# Design review: a minibinder for an archaeal RelE/ParE family toxin

The target is an archaeal type II toxin-antitoxin system RelE/ParE family toxin.

Target sequence: MYKVVFTAKARKQLVELPRPVAKRIVEKVEELAMDPFSQDIKKLAGMAFYRLRVGDYRIIFDMKNDELLVLIIKVGHRKEIYK

Starting binder sequence: MTMSEAVNLVHRTIREEGPEAGLRVLEALFERFKRDPAFFAAQPNGPPLDPEQQEDAYWGFKALMDRIRDRYGLDQ

The two are predicted to dock like this:
């Protein structure tokens, strides 16, 4: 249903991950595109972004309903917070 | 300060002073968030962000910086 696009930065972040992790994230993002309400998403307070949880990873995206677009902005591990 | 107020300040600064100024404001807000997350709240007159809200805010700040840098060609 929705088309999935990764920003250049998000694509780089994804390819830097271990292959099994990257594959799992892509699979979850494709599932999100088919049925957003079936996924562990949350709208970020005060911002126009959503967050999808995939294990210890966080996928930050914008959902443009008028364009049927899921734009992946950032991919990262939750441990980044503690650096 | 609410997260909405922080985001609105960034966008207003971009509009009034340009994207480089807006990014500097955003970076300063993010440094304040890292130093003192209790400065921020989700709602006016509400409690400071709880731990889950702080995690979400972290990702929000980082994603917004990436979007502004990409949109305006400010990659550093």
């Amino acid at each position: 249903m929705y088309k999935v696009v990764f920003t250049a930065k998000a694509r780089k972040q994804l390819v830097e991950l271990p292959r099994p992790v990257a594959k799992r994230i892509v699979e979850k993002v494709e599932e999100l595109a088919m049925d957003p309400f079936s996924q562990d998403i949350k709208k970020l307070a005060g911002m126009a972004f959503y967050r999808l949880r995939v294990g210890d990873y966080r996928i930050i995206f914008d959902m443009k309903n008028d364009e049927l677009l899921v734009l992946i902005i950032k991919v990262g591990h939750r441990k980044e917070i503690y650096k | 300060m609410t997260m909405s107020e922080a985001v609105n300040l960034v966008h207003r600064t971009i509009r009034e002073e340009g994207p480089e100024a807006g990014l500097r404001v955003l970076e300063a807000l993010f440094e304040r968030f890292k130093r003192d997350p209790a400065f921020f709240a989700a709602q006016p007159n509400g409690p400071p962000l709880d731990p889950e809200q702080q995690e979400d805010a972290y990702w929000g700040f980082k994603a917004l910086m990436d979007r502004i840098r990409d949109r305006y060609g400010l990659d550093q």

All structures and binding outcomes here are computed predictions, not measurements.

## Helix 1 and the target-facing side of helix 3

Following S4A in helix 1, the binder is predicted to bind about as strongly as the starting design. Serine and alanine both only graze target G46, so the hydroxyl appears to contribute little. The change is not kept.

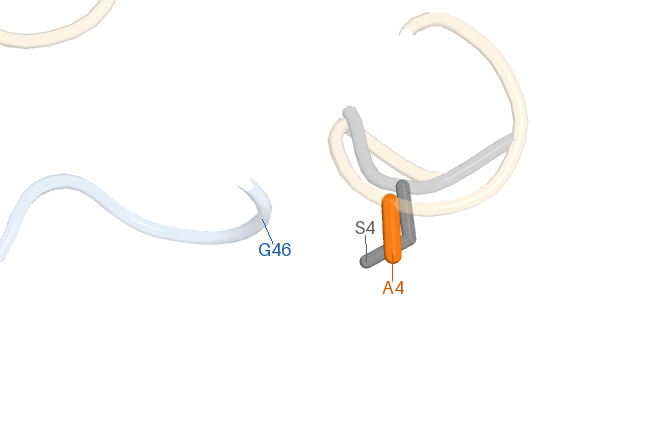
Binder S4A beside target G46, with the old side chain in gray, the new one in orange and target residues in blue. In every panel, a dashed line is a polar contact in that particular model; a bond that most other predictions lack is treated as absent in the text.

The D70E candidate, in helix 3, is expected to bind about as tightly as the best design so far. Aspartate has no stable contact with the target, while the longer glutamate reaches target T7. That extra reach brings no clear benefit, and D70 stays.

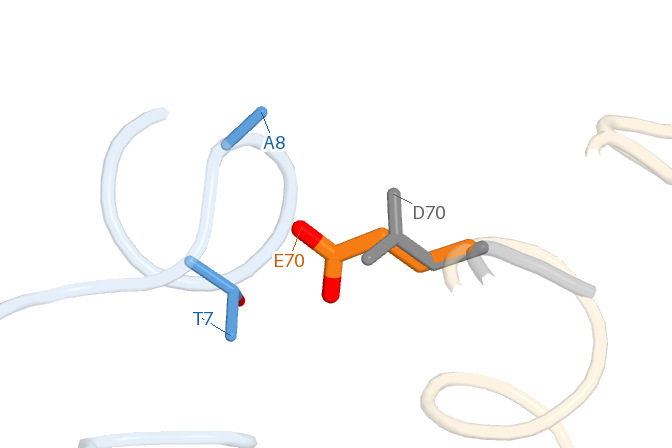
Binder D70E with target T7 and A8.

Versus the best design so far, E55D in helix 3 is predicted to bind worse. E55 forms salt bridges with target R58 and R78 and rests against target I81, whereas aspartate only brushes R58 and I81. The charge is the same, so the likely problem is a side chain one methylene too short. A new contact between binder W59 and target R78 does not compensate, and E55 stays.

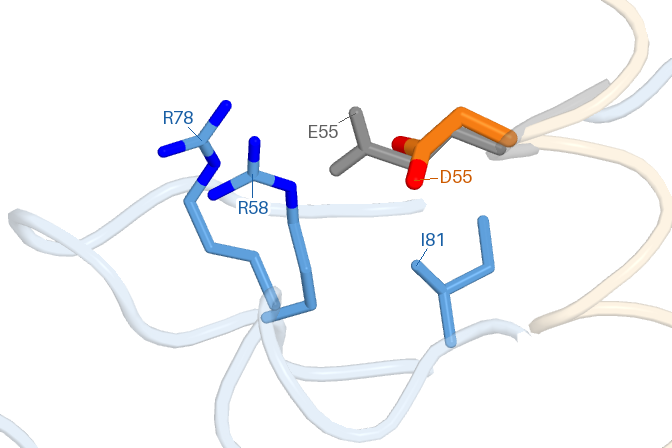
Binder E55D with target R58, R78 and I81.

For F61L in helix 3, predicted binding is essentially unchanged. Leucine sits against target M47, which phenylalanine only skims. Elsewhere, binder A63 picks up target K74, while binder Y58 loses its packing against target E80. Either hydrophobic side chain seems acceptable, and F61 is retained.

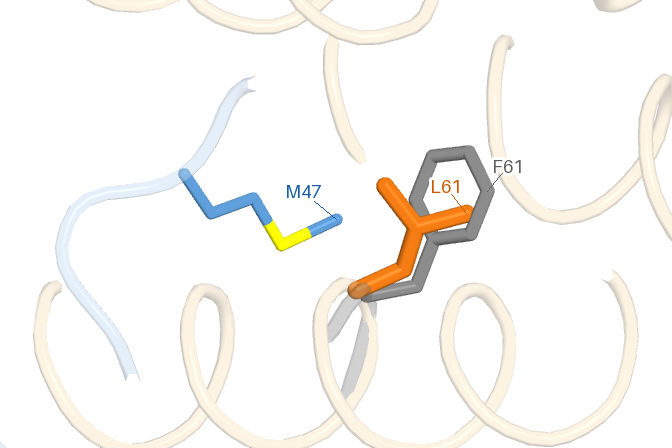
Binder F61L with target M47.

The modeled complex suggests that E55K greatly loosens binding. The salt bridges to target R58 and R78 disappear, leaving lysine with a glancing contact to target Y82. A positive charge is probably repelled by the two arginines. New contacts from binder W59 to target I81 and binder R67 to target L71 do not rescue the candidate, which is dropped.

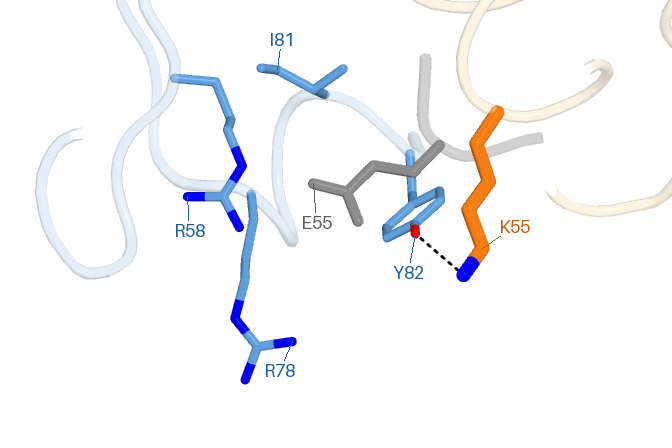
Binder E55K with target R58, R78, I81 and Y82.

D56Q, in helix 3, gives a worse predicted binder. Aspartate pairs with target K42 and R51 and lies against target L44. Neutral glutamine still touches K42 and L44 but forms neither salt bridge, and binder E55 also loses its bridge to target R78. This basic patch appears to need a negative charge more than simple polarity, so D56 stays.

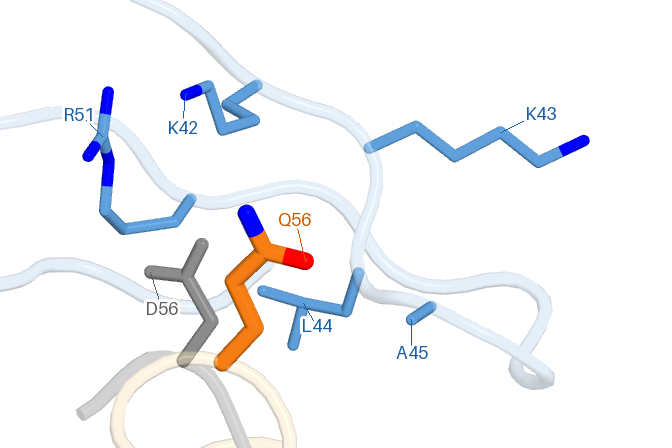
Binder D56Q with target K42, K43, L44, A45 and R51.

Following A63L in helix 3, the binder is predicted to bind far more weakly. Alanine nestles against target F49 and I60. The leucine candidate cannot be placed reliably on the target, so its contacts are unknown. Crowding at a site that suits a methyl group is a plausible but unconfirmed explanation. A63 stays.

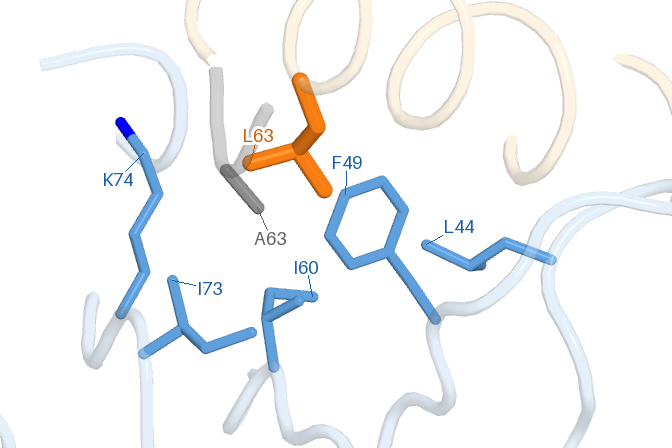
Binder A63L with target L44, F49, I60, I73 and K74.

## The target's C-terminal helix and the interface rim

The Y58R candidate, in helix 3, is expected to bind more tightly than the best design so far. Tyrosine hydrogen-bonds to the backbone of target E80 and leans on E80 and I81, while arginine lies along target I81 and Y82.

Its neighbors shift too. Binder E55 trades target I81 for packing and a hydrogen bond with target Y82, and binder W59 trades target E80 for R78. The arginine makes no salt bridge, so the gain may come from this rearrangement around Y82. Y58R is carried forward.

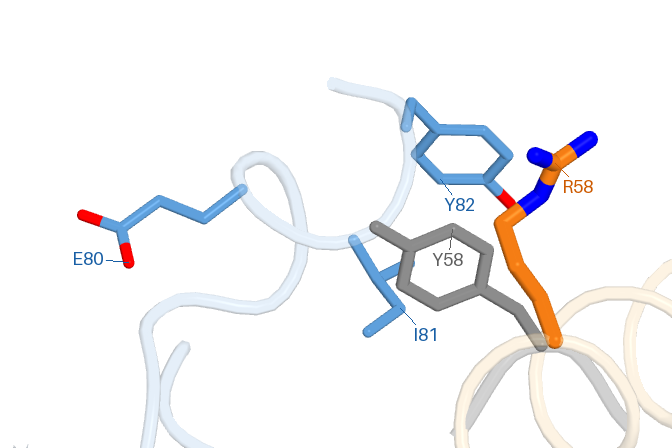
Binder Y58R with target E80, I81 and Y82.

Against this new best design, S4A is predicted to bind about equally well. Either side chain again makes only faint contact with target G46, and S4 stays.

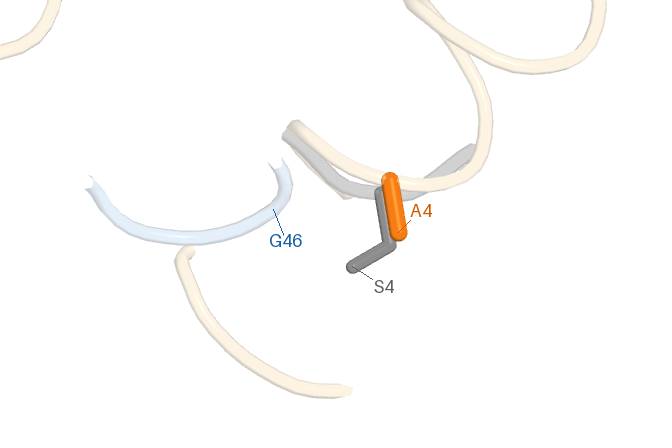
Binder S4A with target G46.

With D70E on the Y58R background, computed binding holds about level. Aspartate now grazes target T7 and glutamate packs more fully against it, but that alone seems too little to matter. The change is set aside.

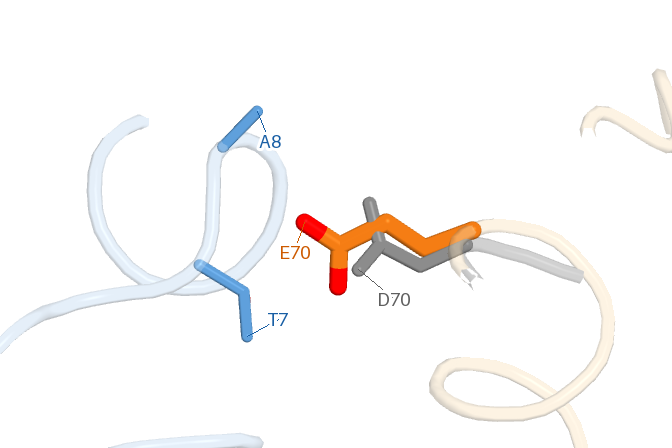
Binder D70E with target T7 and A8.

The modeled complex suggests that Q43K, R58Y and M65I together loosen binding. Binder positions 43, in a loop, and 65, in helix 3, have no lasting target contact before or after. The restored tyrosine regains its backbone hydrogen bond to target E80, but binder positions 55 and 58 both let go of target Y82, and W59 returns from target R78 to E80. Undoing the earlier rearrangement is a plausible cause, although the other two changes may contribute. None is kept.

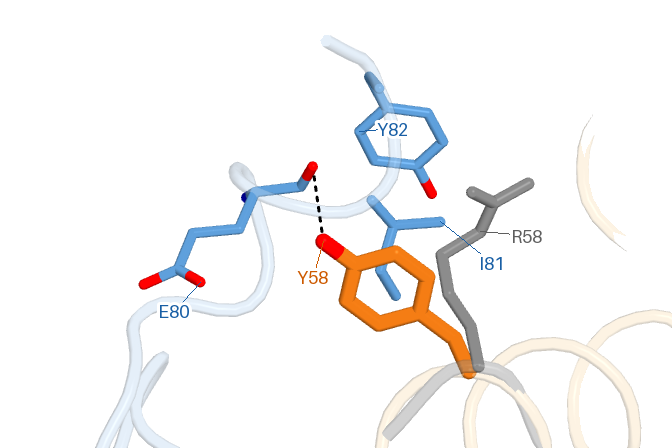
Binder R58Y with target E80, I81 and Y82.

V7T, in helix 1, makes no clear difference to predicted binding. Threonine preserves valine's contact with target M47 and adds a hydrogen bond to the backbone of target G46. Meanwhile, binder E52 loses a salt bridge to target R51. The gain and loss may offset each other, and V7 stays.

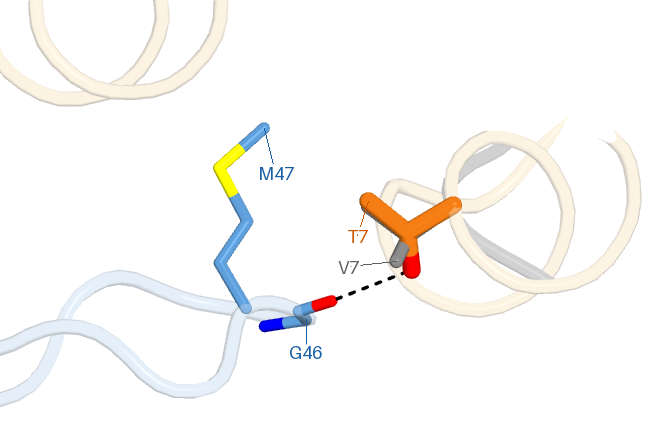
Binder V7T with target G46 and M47.

## Helix 3 across the target's strands and C-terminus

Following W59F, R67L and D70E, all in helix 3, the binder is predicted to bind more strongly. Phenylalanine occupies tryptophan's site among target R58, I60, K74, G76, R78 and I81, giving up only H77. Leucine at 67 keeps the contact with target I73, adds target F49 and removes a positive charge from near target K64. Glutamate at 70 goes beyond aspartate's light touch on target T7, packing against T7 and A8 and hydrogen-bonding to the A8 backbone.

Elsewhere, binder E55 and A63 gain packing against target R78 and I73, respectively. Binder R69 no longer sits near the like-charged target K9, though D56 loses its bridge to target K42. Better hydrophobic packing and less repulsion could explain the result, but no single change can be credited, and D70E alone makes no clear difference. All three are carried forward.

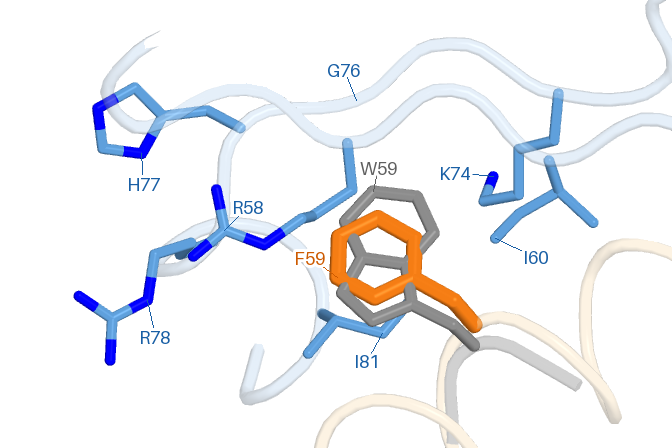
Binder W59F with target R58, I60, K74, G76, H77, R78 and I81.

The R58Y candidate is expected to bind about as tightly as this updated design. Tyrosine recovers the backbone hydrogen bond to target E80, and binder positions 55 and 58 again lose target Y82. Here binder F59 gains target H77 and E80, which may compensate. Arginine's advantage therefore seems to depend on the surrounding residues. The binder keeps R58.

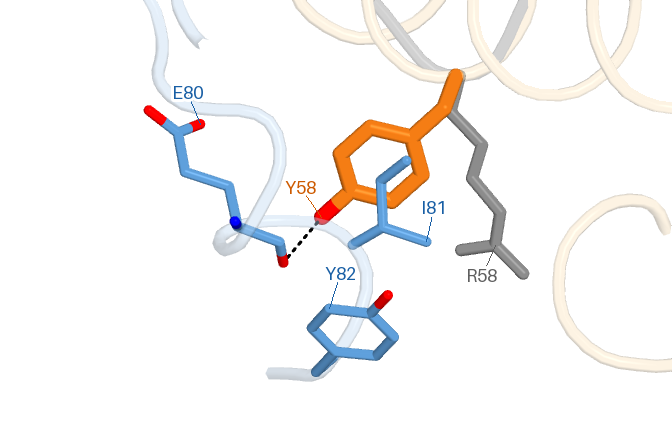
Binder R58Y with target E80, I81 and Y82.

Versus the best design so far, E55R is predicted to bind far worse. Arginine rests on target I81 and Y82 but forfeits the salt bridges to target R58 and R78 and the hydrogen bond to Y82. Binder F59 also loses target G76 and R78, and new backbone hydrogen bonds elsewhere do not make up the loss. As with lysine, charge reversal beside two arginines is the likely cause. E55 stays.

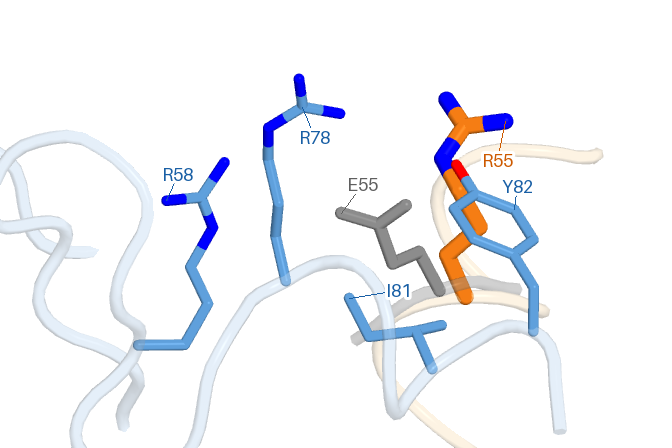
Binder E55R with target R58, R78, I81 and Y82.

## The binder's loops and the target's G46–M47 edge

For Q43E, predicted binding remains about the same. Neither glutamine nor glutamate at this loop position holds a contact with the target, so the added charge has no evident partner. The change is not kept.

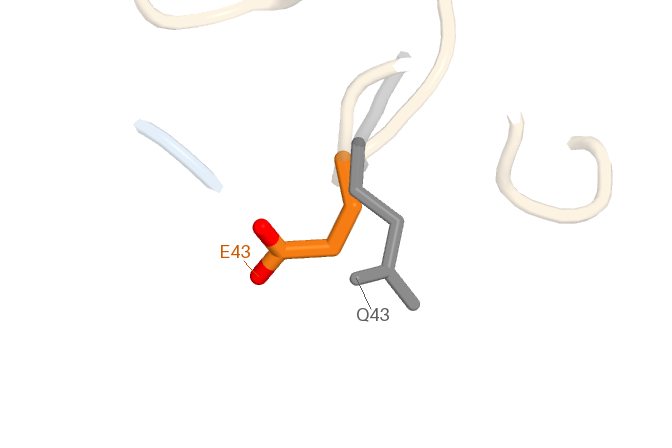
Binder Q43E, with no target residue near enough to be drawn.

The modeled complex suggests that F61K loosens binding. In this background phenylalanine lies against target M47, which lysine hardly reaches. Binder E55 loses its hydrogen bond to target Y82, binder R58 leaves Y82, and E70 leaves target T7, although a few contacts form elsewhere. Since leucine is tolerated in the starting design, the position appears to prefer a hydrophobic side chain. F61 stays.

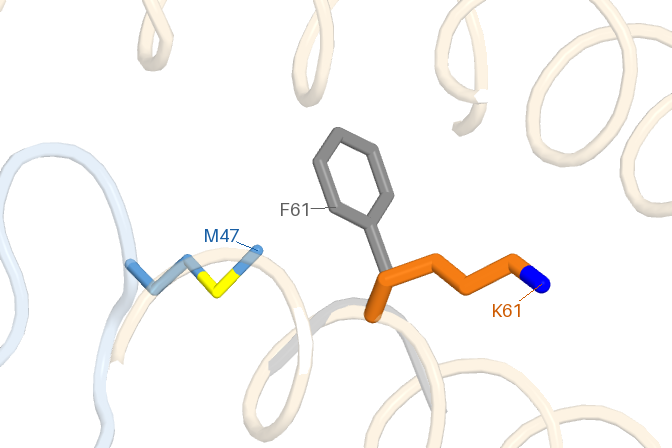
Binder F61K with target M47.

D75P, in the binder's C-terminal loop, gives a better predicted binder. Neither residue engages the target steadily, so direct contacts do not explain the gain. The neighboring binder Q76 does acquire a hydrogen bond to target K9, perhaps because proline restricts the backbone and orients the tail. D75P is carried forward.

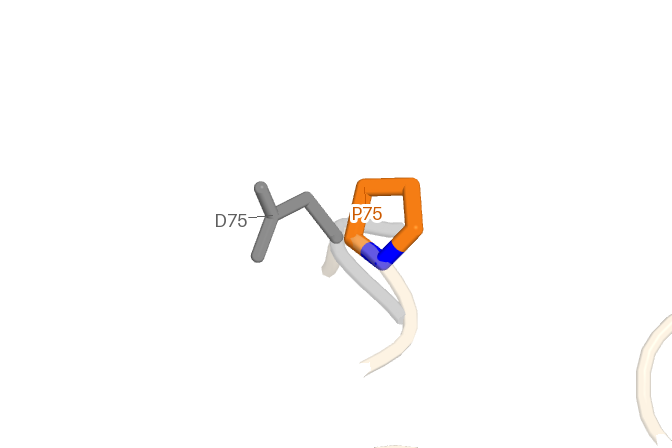
Binder D75P, with no target residue near enough to be drawn.

Following S4A on the D75P background, the binder is expected to bind about as strongly as before. Contact with target G46 remains marginal for both residues, and S4 stays.

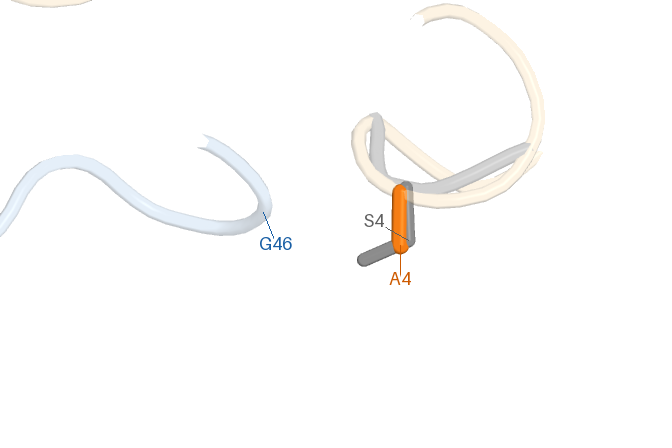
Binder S4A with target G46.

## The whole interface

The best design overall carries Y58R, W59F, R67L, D70E and D75P. It is predicted to bind far better than the starting design, and its interface is modeled with confidence.

Final binder sequence: MTMSEAVNLVHRTIREEGPEAGLRVLEALFERFKRDPAFFAAQPNGPPLDPEQQEDARFGFKALMDLIRERYGLPQ

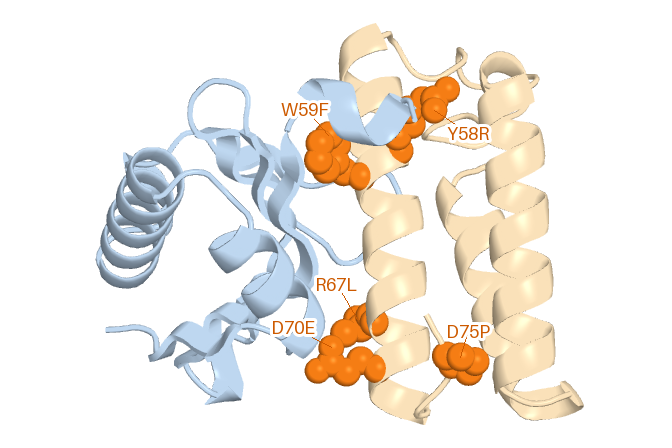
The final complex, with the target in pale blue, the binder in pale orange and side chains that differ from the start as orange spheres.

The predictions favor a helix 3 that offers acids to the target's basic residues. Binder position 55 needs both the charge and the length of glutamate, which in the final design engages target R78 and Y82. Position 56 favors aspartate over glutamine opposite target R51. Binder E52, bridging to target K42, R51 and R53, and D66, bridging to target K9, fit the same pattern, although neither is varied.

Among these charges, the predictions favor closely fitted hydrophobic residues on the binder: an aromatic ring at 59, a small alanine at 63 against target F49 and I60, and phenylalanine or leucine at 61 beside target M47. Binder L64 and L67 also cover target F49, though the benefit of F59, L67 and E70 is established only as a group. Arginine at 58 helps in one background, and proline at 75 appears to help indirectly. The single changes tried at binder positions 4, 7 and 43 offer no clear gain.

For predicted binding, the changes to avoid are a positive charge or shorter acid at 55, a neutral amide at 56, lysine at 61 and the bulk of leucine at 63.